# Side-chain substitutions in a minibinder against TsaE

The starting design was a 67-residue minibinder that sat with two helices against tRNA threonylcarbamoyladenosine biosynthesis protein TsaE, from unclassified Bacteroidota. Nothing was measured in a laboratory: structures and outcomes alike were computed.

Target sequence: MISFKVKSLEELNEAAAWVLQNIGNNKIVAFYTEMGAGKTTLIKEICKQLNCMSNVTSPTYTIVNEYNTFENNSIFHFDFYRLSSTKEIIDIGFEEYINSENYCFIEWPELAEALLPINCQKINIKVDEKQNRLLTLYV

Starting design: MSRRRRLITREERREIRKAFYRIYRDMLYELLDRGGSDEELRRVREAFDEFQREFWREYEVEDDRRR

Predicted structure:
């Protein structure tokens, strides 16, 4: 595992670049964080660096958002916080998204664990008392 | 030397993948209906991934080259 420390949410552009550098060709990224740790803000910055043209917000209500890049690629952004069963994840066709060769960013991935590919990149964000974030990428 | 890989268009690959994912989804639903565990779901996913990896080894996607 490797880690990256940021002092504030304003420094998330460096964190996003670090994530993209270290995931390589592995486009399925699951975010394991506590509430308020900044995962959606980090995802927004990652999408910006992938040339996303869409407004990035947490898909807590919609479960999945599709964003477009100016190269005509898609980015899929999931939030499973409000789901109660693995069946609901299967119902949206999650397997087709993760096998589409597009980036998939997954908030609250716990309910999907059995469905994640073995090469899924897992990121943890911890917040300390001084509001620093420690990003840990499990390689 | 191993056998030459078969050429397939992107559209043909997409349609075959769609068919495989329909079957896979049906297997997942059946497993959940029987009260299958997360471990059983993971084993089915892993088996499906291995099946696809072996199936697609025989194919090479045809480029959109004109010649």
């Amino acid at each position: 595992m490797i880690s990256f420390k940021v002092k504030s949410l304003e420094e998330l552009n460096e964190a996003a670049a670090w994530v993209l550098q270290n995931i390589g060709n592995n486009k399925i990224v699951a975010f394991y964080t506590e509430m308020g740790a900044g995962k959606t803000t980090l995802i927004k910055e990652i999408c910006k660096q992938l040339n996303c043209m869409s407004n990035v917000t947490s898909p807590t209500y919609t479960i999945v958002n599709e964003y477009n890049t100016f190269e005509n690629n898609s980015i899929f952004h999931f939030d499973f916080y409000r789901l109660s069963s693995t069946k609901e994840i299967i119902d949206i066709g999650f397997e087709e998204y993760i096998n589409s060769e597009n980036y998939c960013f997954i908030e609250w991935p716990e309910l999907a664990e059995a469905l994640l590919p073995i090469n899924c990149q897992k990121i943890n964000i911890k917040v300390d008392e001084k509001q620093n974030r420690l990003l840990t990428l499990y390689v | 030397m191993s056998r030459r890989r078969r050429l397939i268009t992107r559209e043909e690959r997409r349609e075959i993948r769609k068919a495989f994912y329909r079957i896979y989804r049906d297997m997942l639903y059946e497993l959940l209906d029987r009260g299958g565990s997360d471990e059983e779901l993971r084993r089915v996913r892993e088996a499906f991934d291995e099946f696809q990896r072996e199936f697609w080894r025989e194919y090479e996607v045809e480029d959109d080259r004109r010649r």

The binder's first helix placed Arg17, Tyr21, Tyr24 and Arg25 along a polar patch formed by the target's Glu95, Glu96 and Asn99, while Leu28, Tyr29 and Leu32 gathered around target Ile90. On the second helix, Asp38, Leu41 and Arg42 lay against target Ala114, and Arg45 ran along target Leu115, Leu116 and Pro117. Throughout, residues numbered 86 or higher are the target's, and the rest are the binder's.

## The first helix and its neighbors

The first variant had histidine in place of Arg17 and leucine in place of Asp38, and predicted binding weakened relative to the starting design. Arg17 had hydrogen-bonded to the target's Asn99 backbone, and Asp38 had touched Ala114. The variant could not be placed reliably, leaving the cause unresolved.

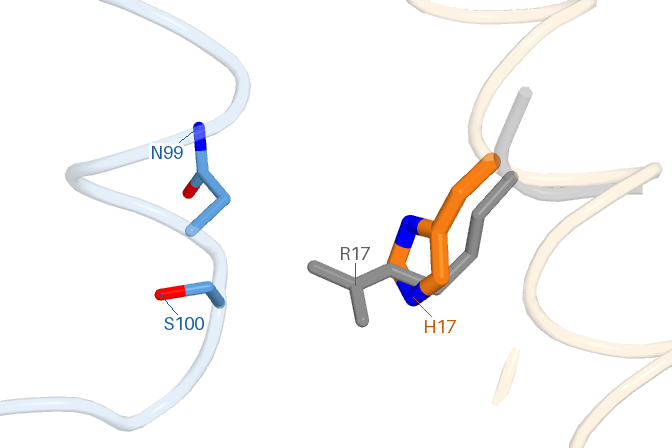
Histidine in place of Arg17 near target Asn99 and Ser100, with the old side chain gray, the new one orange and target residues blue. Each close-up shows one of several predicted models, with close polar atoms joined by dashes; a bond that most other predictions lack is treated as absent in the text.

Phenylalanine in place of Arg17, with tryptophan in place of Tyr29, seemed to hurt modelled binding. Tyr29 had rested on target Lys87 and Ile90 and hydrogen-bonded to Asp91. Phenylalanine cannot supply arginine's hydrogen bond, but no dependable pose emerged to implicate either substitution.

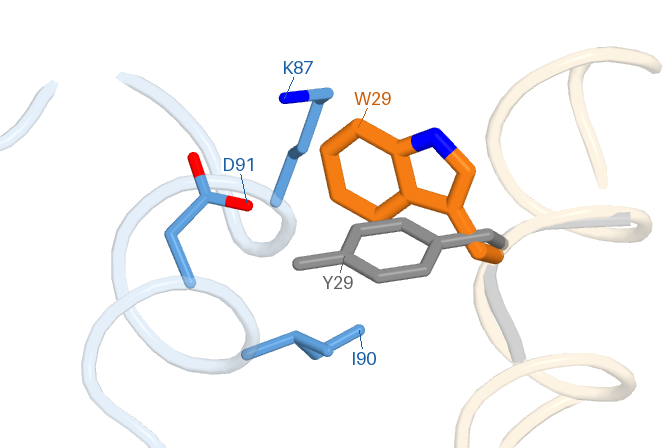
Tryptophan in place of Tyr29, laid onto the earlier pose beside target Lys87, Ile90 and Asp91.

With aspartate in place of Tyr29, histidine in place of Leu32, asparagine in place of Asp38 and glutamate in place of Arg42, predicted binding deteriorated. The pose was uncertain. Two side chains covering target Lys87 and Ile90 had become more polar, and an acid near Asp91 may have been repelled.

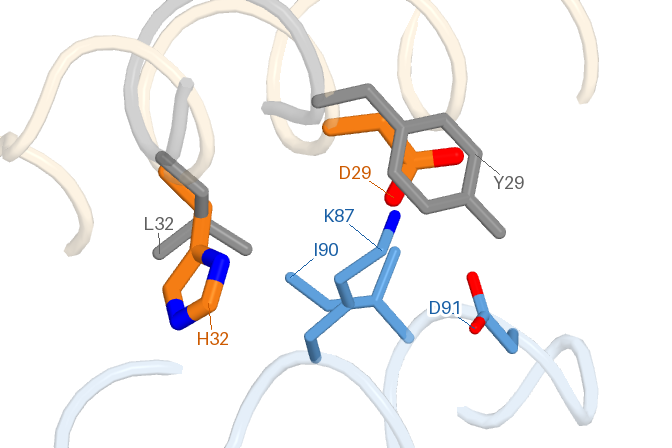
Aspartate in place of Tyr29 and histidine in place of Leu32, near target Lys87, Ile90 and Asp91.

The binder carrying only tryptophan in place of Tyr29 roughly matched the starting design in predicted binding. The indole still covered Lys87 and Ile90, and lay against Asp91 without the hydrogen bond. The pose shifted: Lys18 gained a salt bridge to target Glu96, while Tyr24, Leu28 and Arg45 each lost some packing. The earlier paired setback therefore probably involved Phe17, alone or in combination.

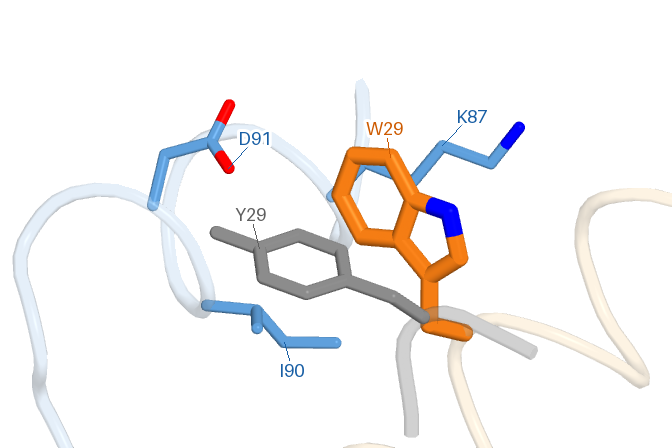
Tryptophan in place of Tyr29, with target Lys87, Ile90 and Asp91.

For lysine in place of Arg17, predicted binding was essentially unchanged. Lysine kept the charge but made no lasting target contact, suggesting that the hydrogen bond to Asn99 was dispensable.

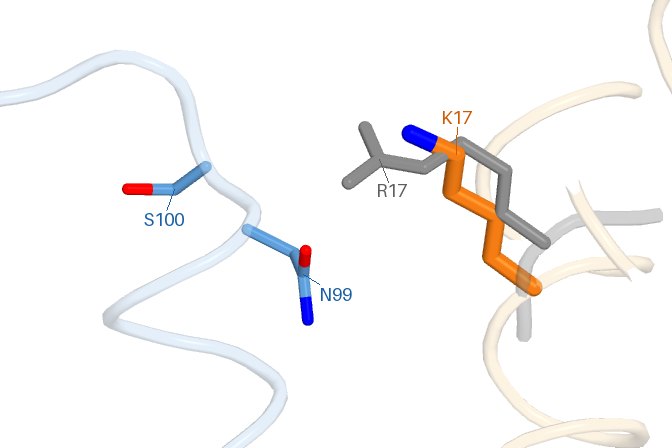
Lysine in place of Arg17, near target Asn99 and Ser100.

Methionine in place of Arg13 seemed to do little to computed binding. The arginine had only grazed target Glu101 and methionine found no stable partner, so little was apparently at stake.

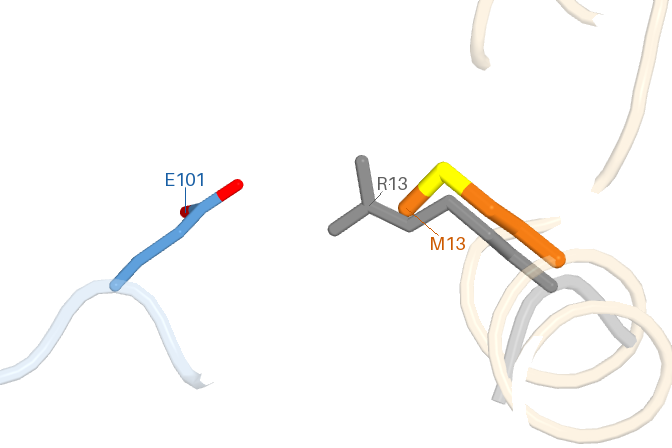
Methionine in place of Arg13, near target Glu101.

## The second helix and the Leu115 segment

With lysine in place of both Arg17 and Tyr29, glutamate in place of Asp38 and tryptophan in place of Arg45, predicted binding declined. Arg45 had stretched along the target's Leu115 segment and hydrogen-bonded to the Leu116 backbone, which a rigid indole might struggle to reproduce. With no reliable pose, however, no single substitution could be blamed.

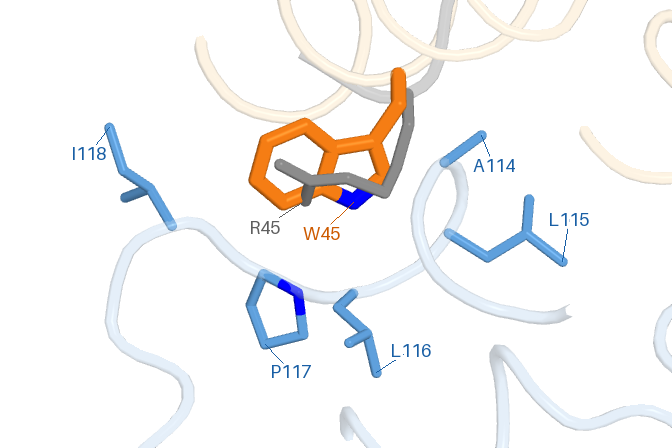
Tryptophan in place of Arg45, laid onto the earlier pose beside target Ala114 through Ile118.

A binder carrying glutamine in place of Arg13, tryptophan in place of Tyr21, phenylalanine in place of Leu41 and methionine in place of Arg45 was predicted to underperform the starting design. Its placement was unresolved. Larger side chains facing target Glu95, Glu96, Asn99 and Ala114 may have crowded the interface, and methionine lacked Arg45's hydrogen-bond donors.

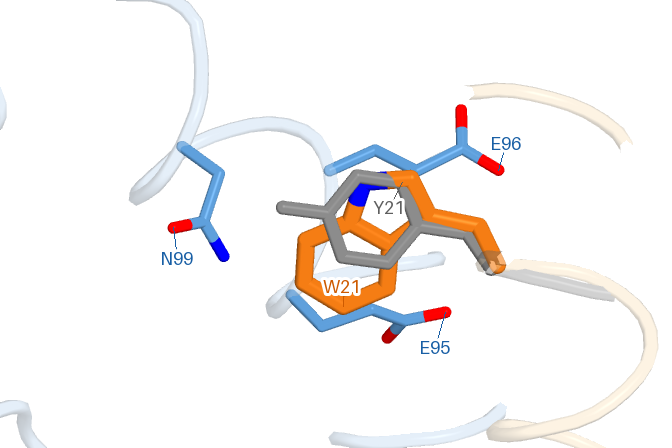
Tryptophan in place of Tyr21, laid onto the earlier pose beside target Glu95, Glu96 and Asn99.

For threonine in place of Asp38 and isoleucine in place of Arg45, predicted binding weakened, with no convincing pose. Both new residues are β-branched and less suited to helices, and isoleucine's side chain cannot hydrogen-bond to the Leu116 backbone; either feature could have contributed.

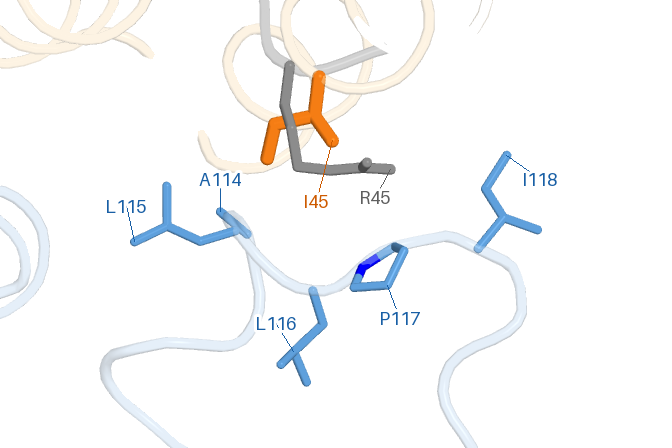
Isoleucine in place of Arg45, near target Ala114 through Ile118.

Methionine in place of Leu28, with leucine in place of Arg45, appeared to hurt modelled binding. Leu28 had bridged target Ile90 and Leu115, and the new arrangement was uncertain. Every variant lacking Arg45 had fared worse, suggesting that its reach and polar tip mattered, although it was never replaced alone.

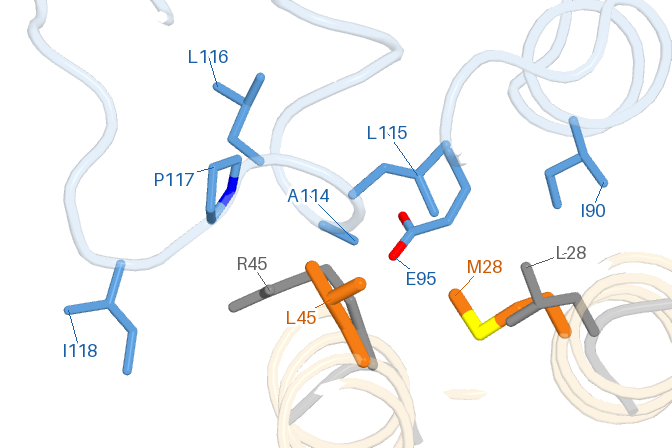
Leucine in place of Arg45 and methionine in place of Leu28, near target Ile90, Glu95 and Ala114 through Ile118.

## Around target Ile90, Glu95 and Glu96

With glutamine in place of Tyr29, predicted binding deteriorated, and the binder had no well-defined pose. Glutamine can hydrogen-bond but offers no broad face to Lys87 and Ile90. Since tryptophan had been tolerated without the Asp91 bond, the aromatic surface was probably the more important feature.

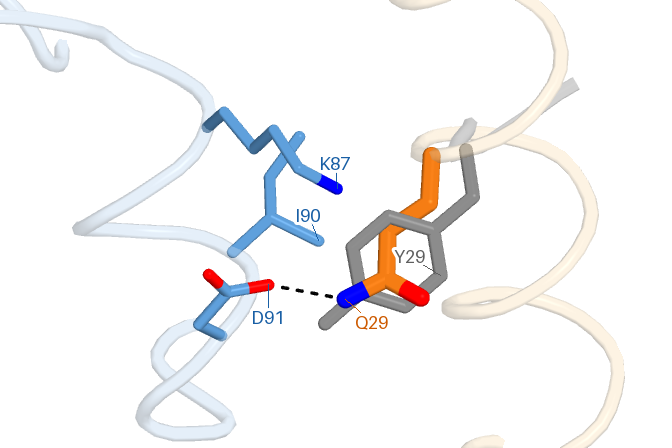
Glutamine in place of Tyr29, near target Lys87, Ile90 and Asp91.

The binder carrying isoleucine in place of Tyr21 was predicted to outperform the starting design by a wide margin. Tyrosine had lain against target Glu95, Glu96 and Asn99, hydrogen-bonding to the last. Isoleucine kept only the packing on Glu96 and Asn99, while Leu41 newly reached target Thr86. The smaller side chain may have let the helices seat better. This became the best design so far.

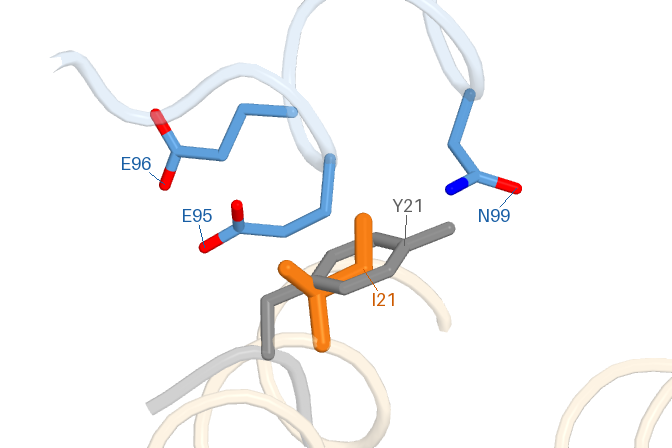
Isoleucine in place of Tyr21, with target Glu95, Glu96 and Asn99.

For lysine in place of Arg25 and glutamine in place of Asp38, predicted binding improved over the best design so far, and both were retained. Arginine had paired with target Glu95 and hydrogen-bonded to the Ile90 backbone; lysine paired with Glu96 instead. Gln38 hydrogen-bonded to Thr86, which aspartate had scarcely reached. Arg45 took up a salt bridge with Glu95 and traded backbone bonds to Ala114 and Leu116 for one to Leu115, while Leu32 left Ile90. Engaging both glutamates plausibly helped, though the substitutions were not separated.

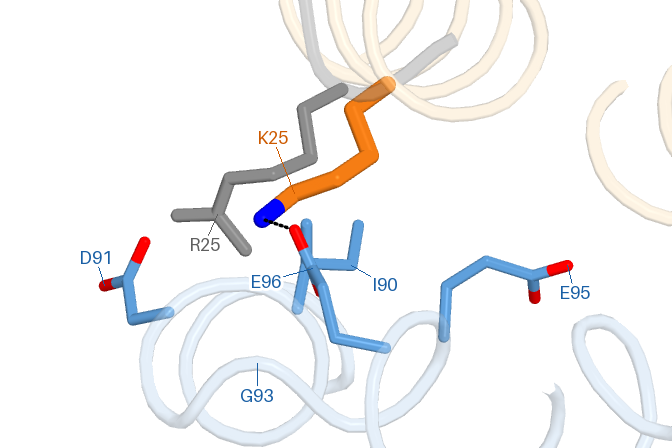
Lysine in place of Arg25, with target Ile90, Asp91, Glu95 and Glu96.

Valine in place of Ala19, with alanine in place of Arg22, seemed to leave computed binding unaffected and was not kept. Neither position held a sustained target contact before or after.

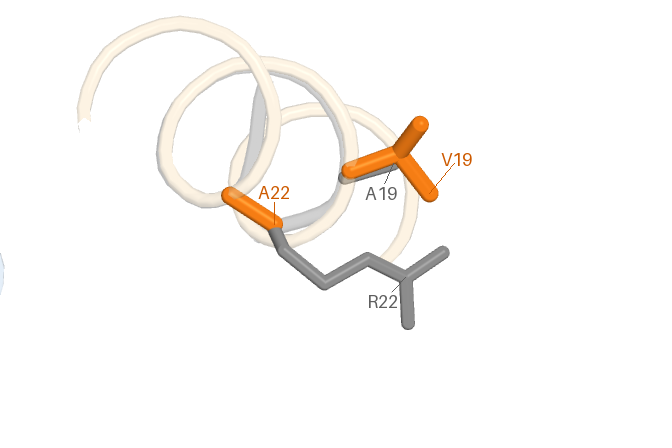
Valine in place of Ala19 and alanine in place of Arg22, with no target residue close enough to draw.

With asparagine in place of Tyr24 and isoleucine in place of Leu28, predicted binding fell sharply versus the best design so far. No trustworthy pose remained. Shrinking the side chain on target Glu95 while reshaping the one on Ile90 may have disrupted the central packing.

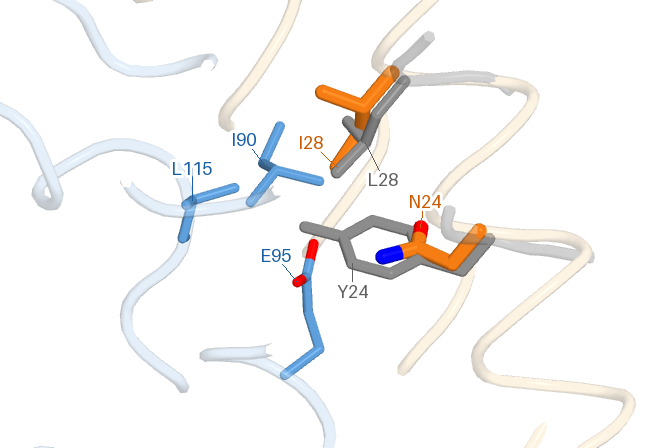
Isoleucine in place of Leu28 and asparagine in place of Tyr24, near target Ile90, Glu95 and Leu115.

## The Ile118 loop and the margins of the interface

A binder carrying aspartate in place of Leu41 and glycine in place of Asp49 was predicted to fall far short of the best design so far. Leu41 had touched target Thr86 and Ala114, and Asp49 had hydrogen-bonded to the Ile118 backbone. The pose was undetermined, but burying a charge and loosening the helix with glycine were both plausible costs.

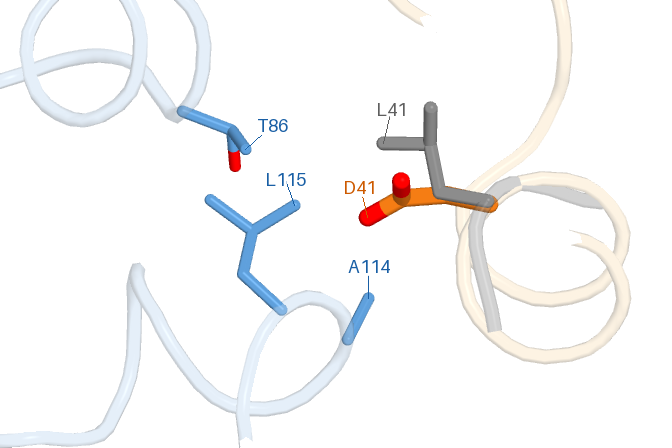
Aspartate in place of Leu41, laid onto the earlier pose beside target Thr86, Ala114 and Leu115.

For proline in place of Met1, isoleucine in place of both Leu7 and Glu46, and alanine in place of Arg43, predicted binding improved, and all four were carried forward. None of the original residues had held the target, and among the new ones only Ile46 did, resting on Ile118. Arg42 also gained a hydrogen bond to the Leu116 backbone. The added hydrophobic contact was a likely contributor, but was not tested alone.

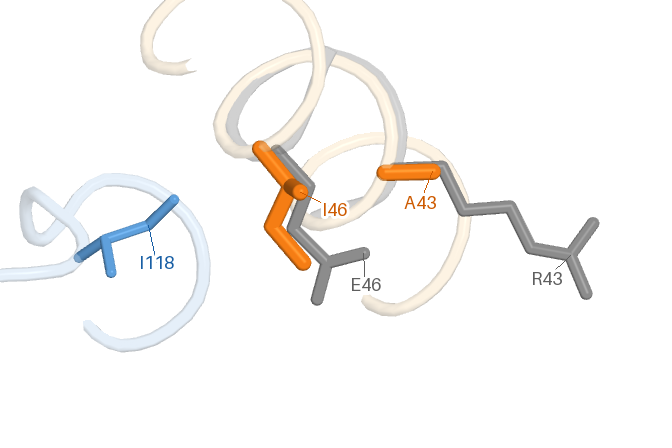
Isoleucine in place of Glu46 and alanine in place of Arg43, with target Ile118.

Lysine in place of Gln52, with glycine in place of Arg57, seemed to make little difference to predicted binding and was not adopted. Neither position had engaged the target. Lys52 now formed a salt bridge with Glu95, which Lys25 also touched, but Arg45 lost its packing on Leu115, perhaps offsetting the gain.

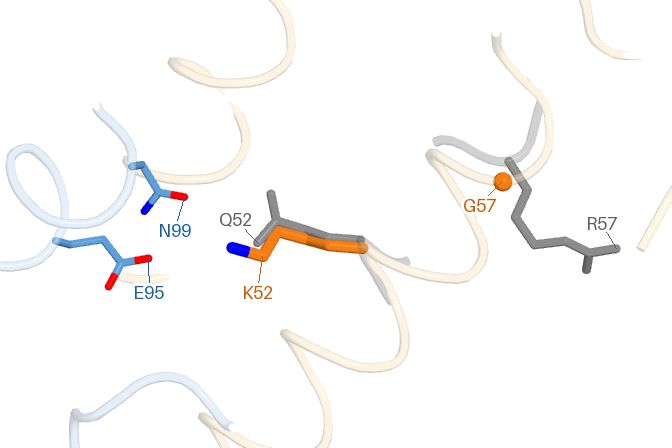
Lysine in place of Gln52 and glycine in place of Arg57, near target Glu95 and Asn99.

With serine in place of Arg17, isoleucine in place of Lys25, glutamate in place of Asp49 and methionine in place of Glu50, predicted binding held steady, and the best design so far stood. Salt bridges from Arg17 to target Glu101 and from Lys25 to Glu96 disappeared, as did Arg45's packing along Leu115 through Pro117. Ile25 lay against Ile90 and Glu95, Glu49 kept its hold on Ile118 and added Pro117, and Met50 stayed clear. The new packing may have balanced the losses.

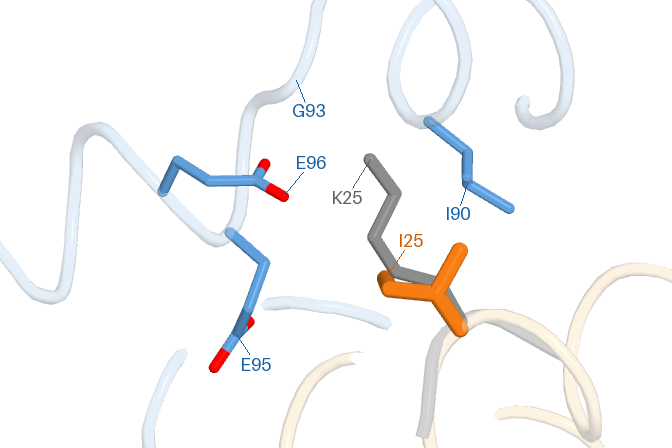
Isoleucine in place of Lys25, with target Ile90, Gly93, Glu95 and Glu96.

## The complete interface

The best design overall combined the substitutions Pro1, Ile7, Ile21, Lys25, Gln38, Ala43 and Ile46. Its interface was modelled with confidence, and its predicted binding far exceeded that of the starting design.

Final design: PSRRRRIITREERREIRKAFIRIYKDMLYELLDRGGSQEELRAVRIAFDEFQREFWREYEVEDDRRR

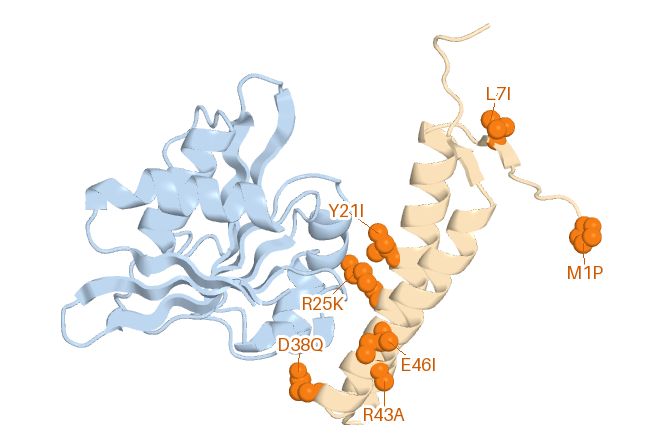
The final complex, with the target pale blue, the binder pale orange and side chains differing from the start as orange spheres.

The predictions favored a compact hydrophobic residue at binder position 21, against target Glu95, Glu96 and Asn99, and an aromatic one at 29, over Lys87 and Ile90. Evidence from combined substitutions also favored keeping Tyr24, Leu28, Leu41 and Asp49, with arginine at 45 to reach Glu95 and the Leu115 segment. Gains accompanied lysine at 25 for Glu96, glutamine at 38 for Thr86 and isoleucine at 46 for Ile118, although position 25 also accepted isoleucine in one combination. Arg13 and Arg17 paired with Glu101 in the final model, but each had been replaceable in some variants.

The predictions argued against a nonaromatic polar residue at 29 and, less directly, against hydrophobic replacements for Arg45, disturbing Tyr24 and Leu28 together, or combining an acid at 41 with glycine at 49. Overall, they appeared to favor a close fit of the two helices over simply adding polar bonds.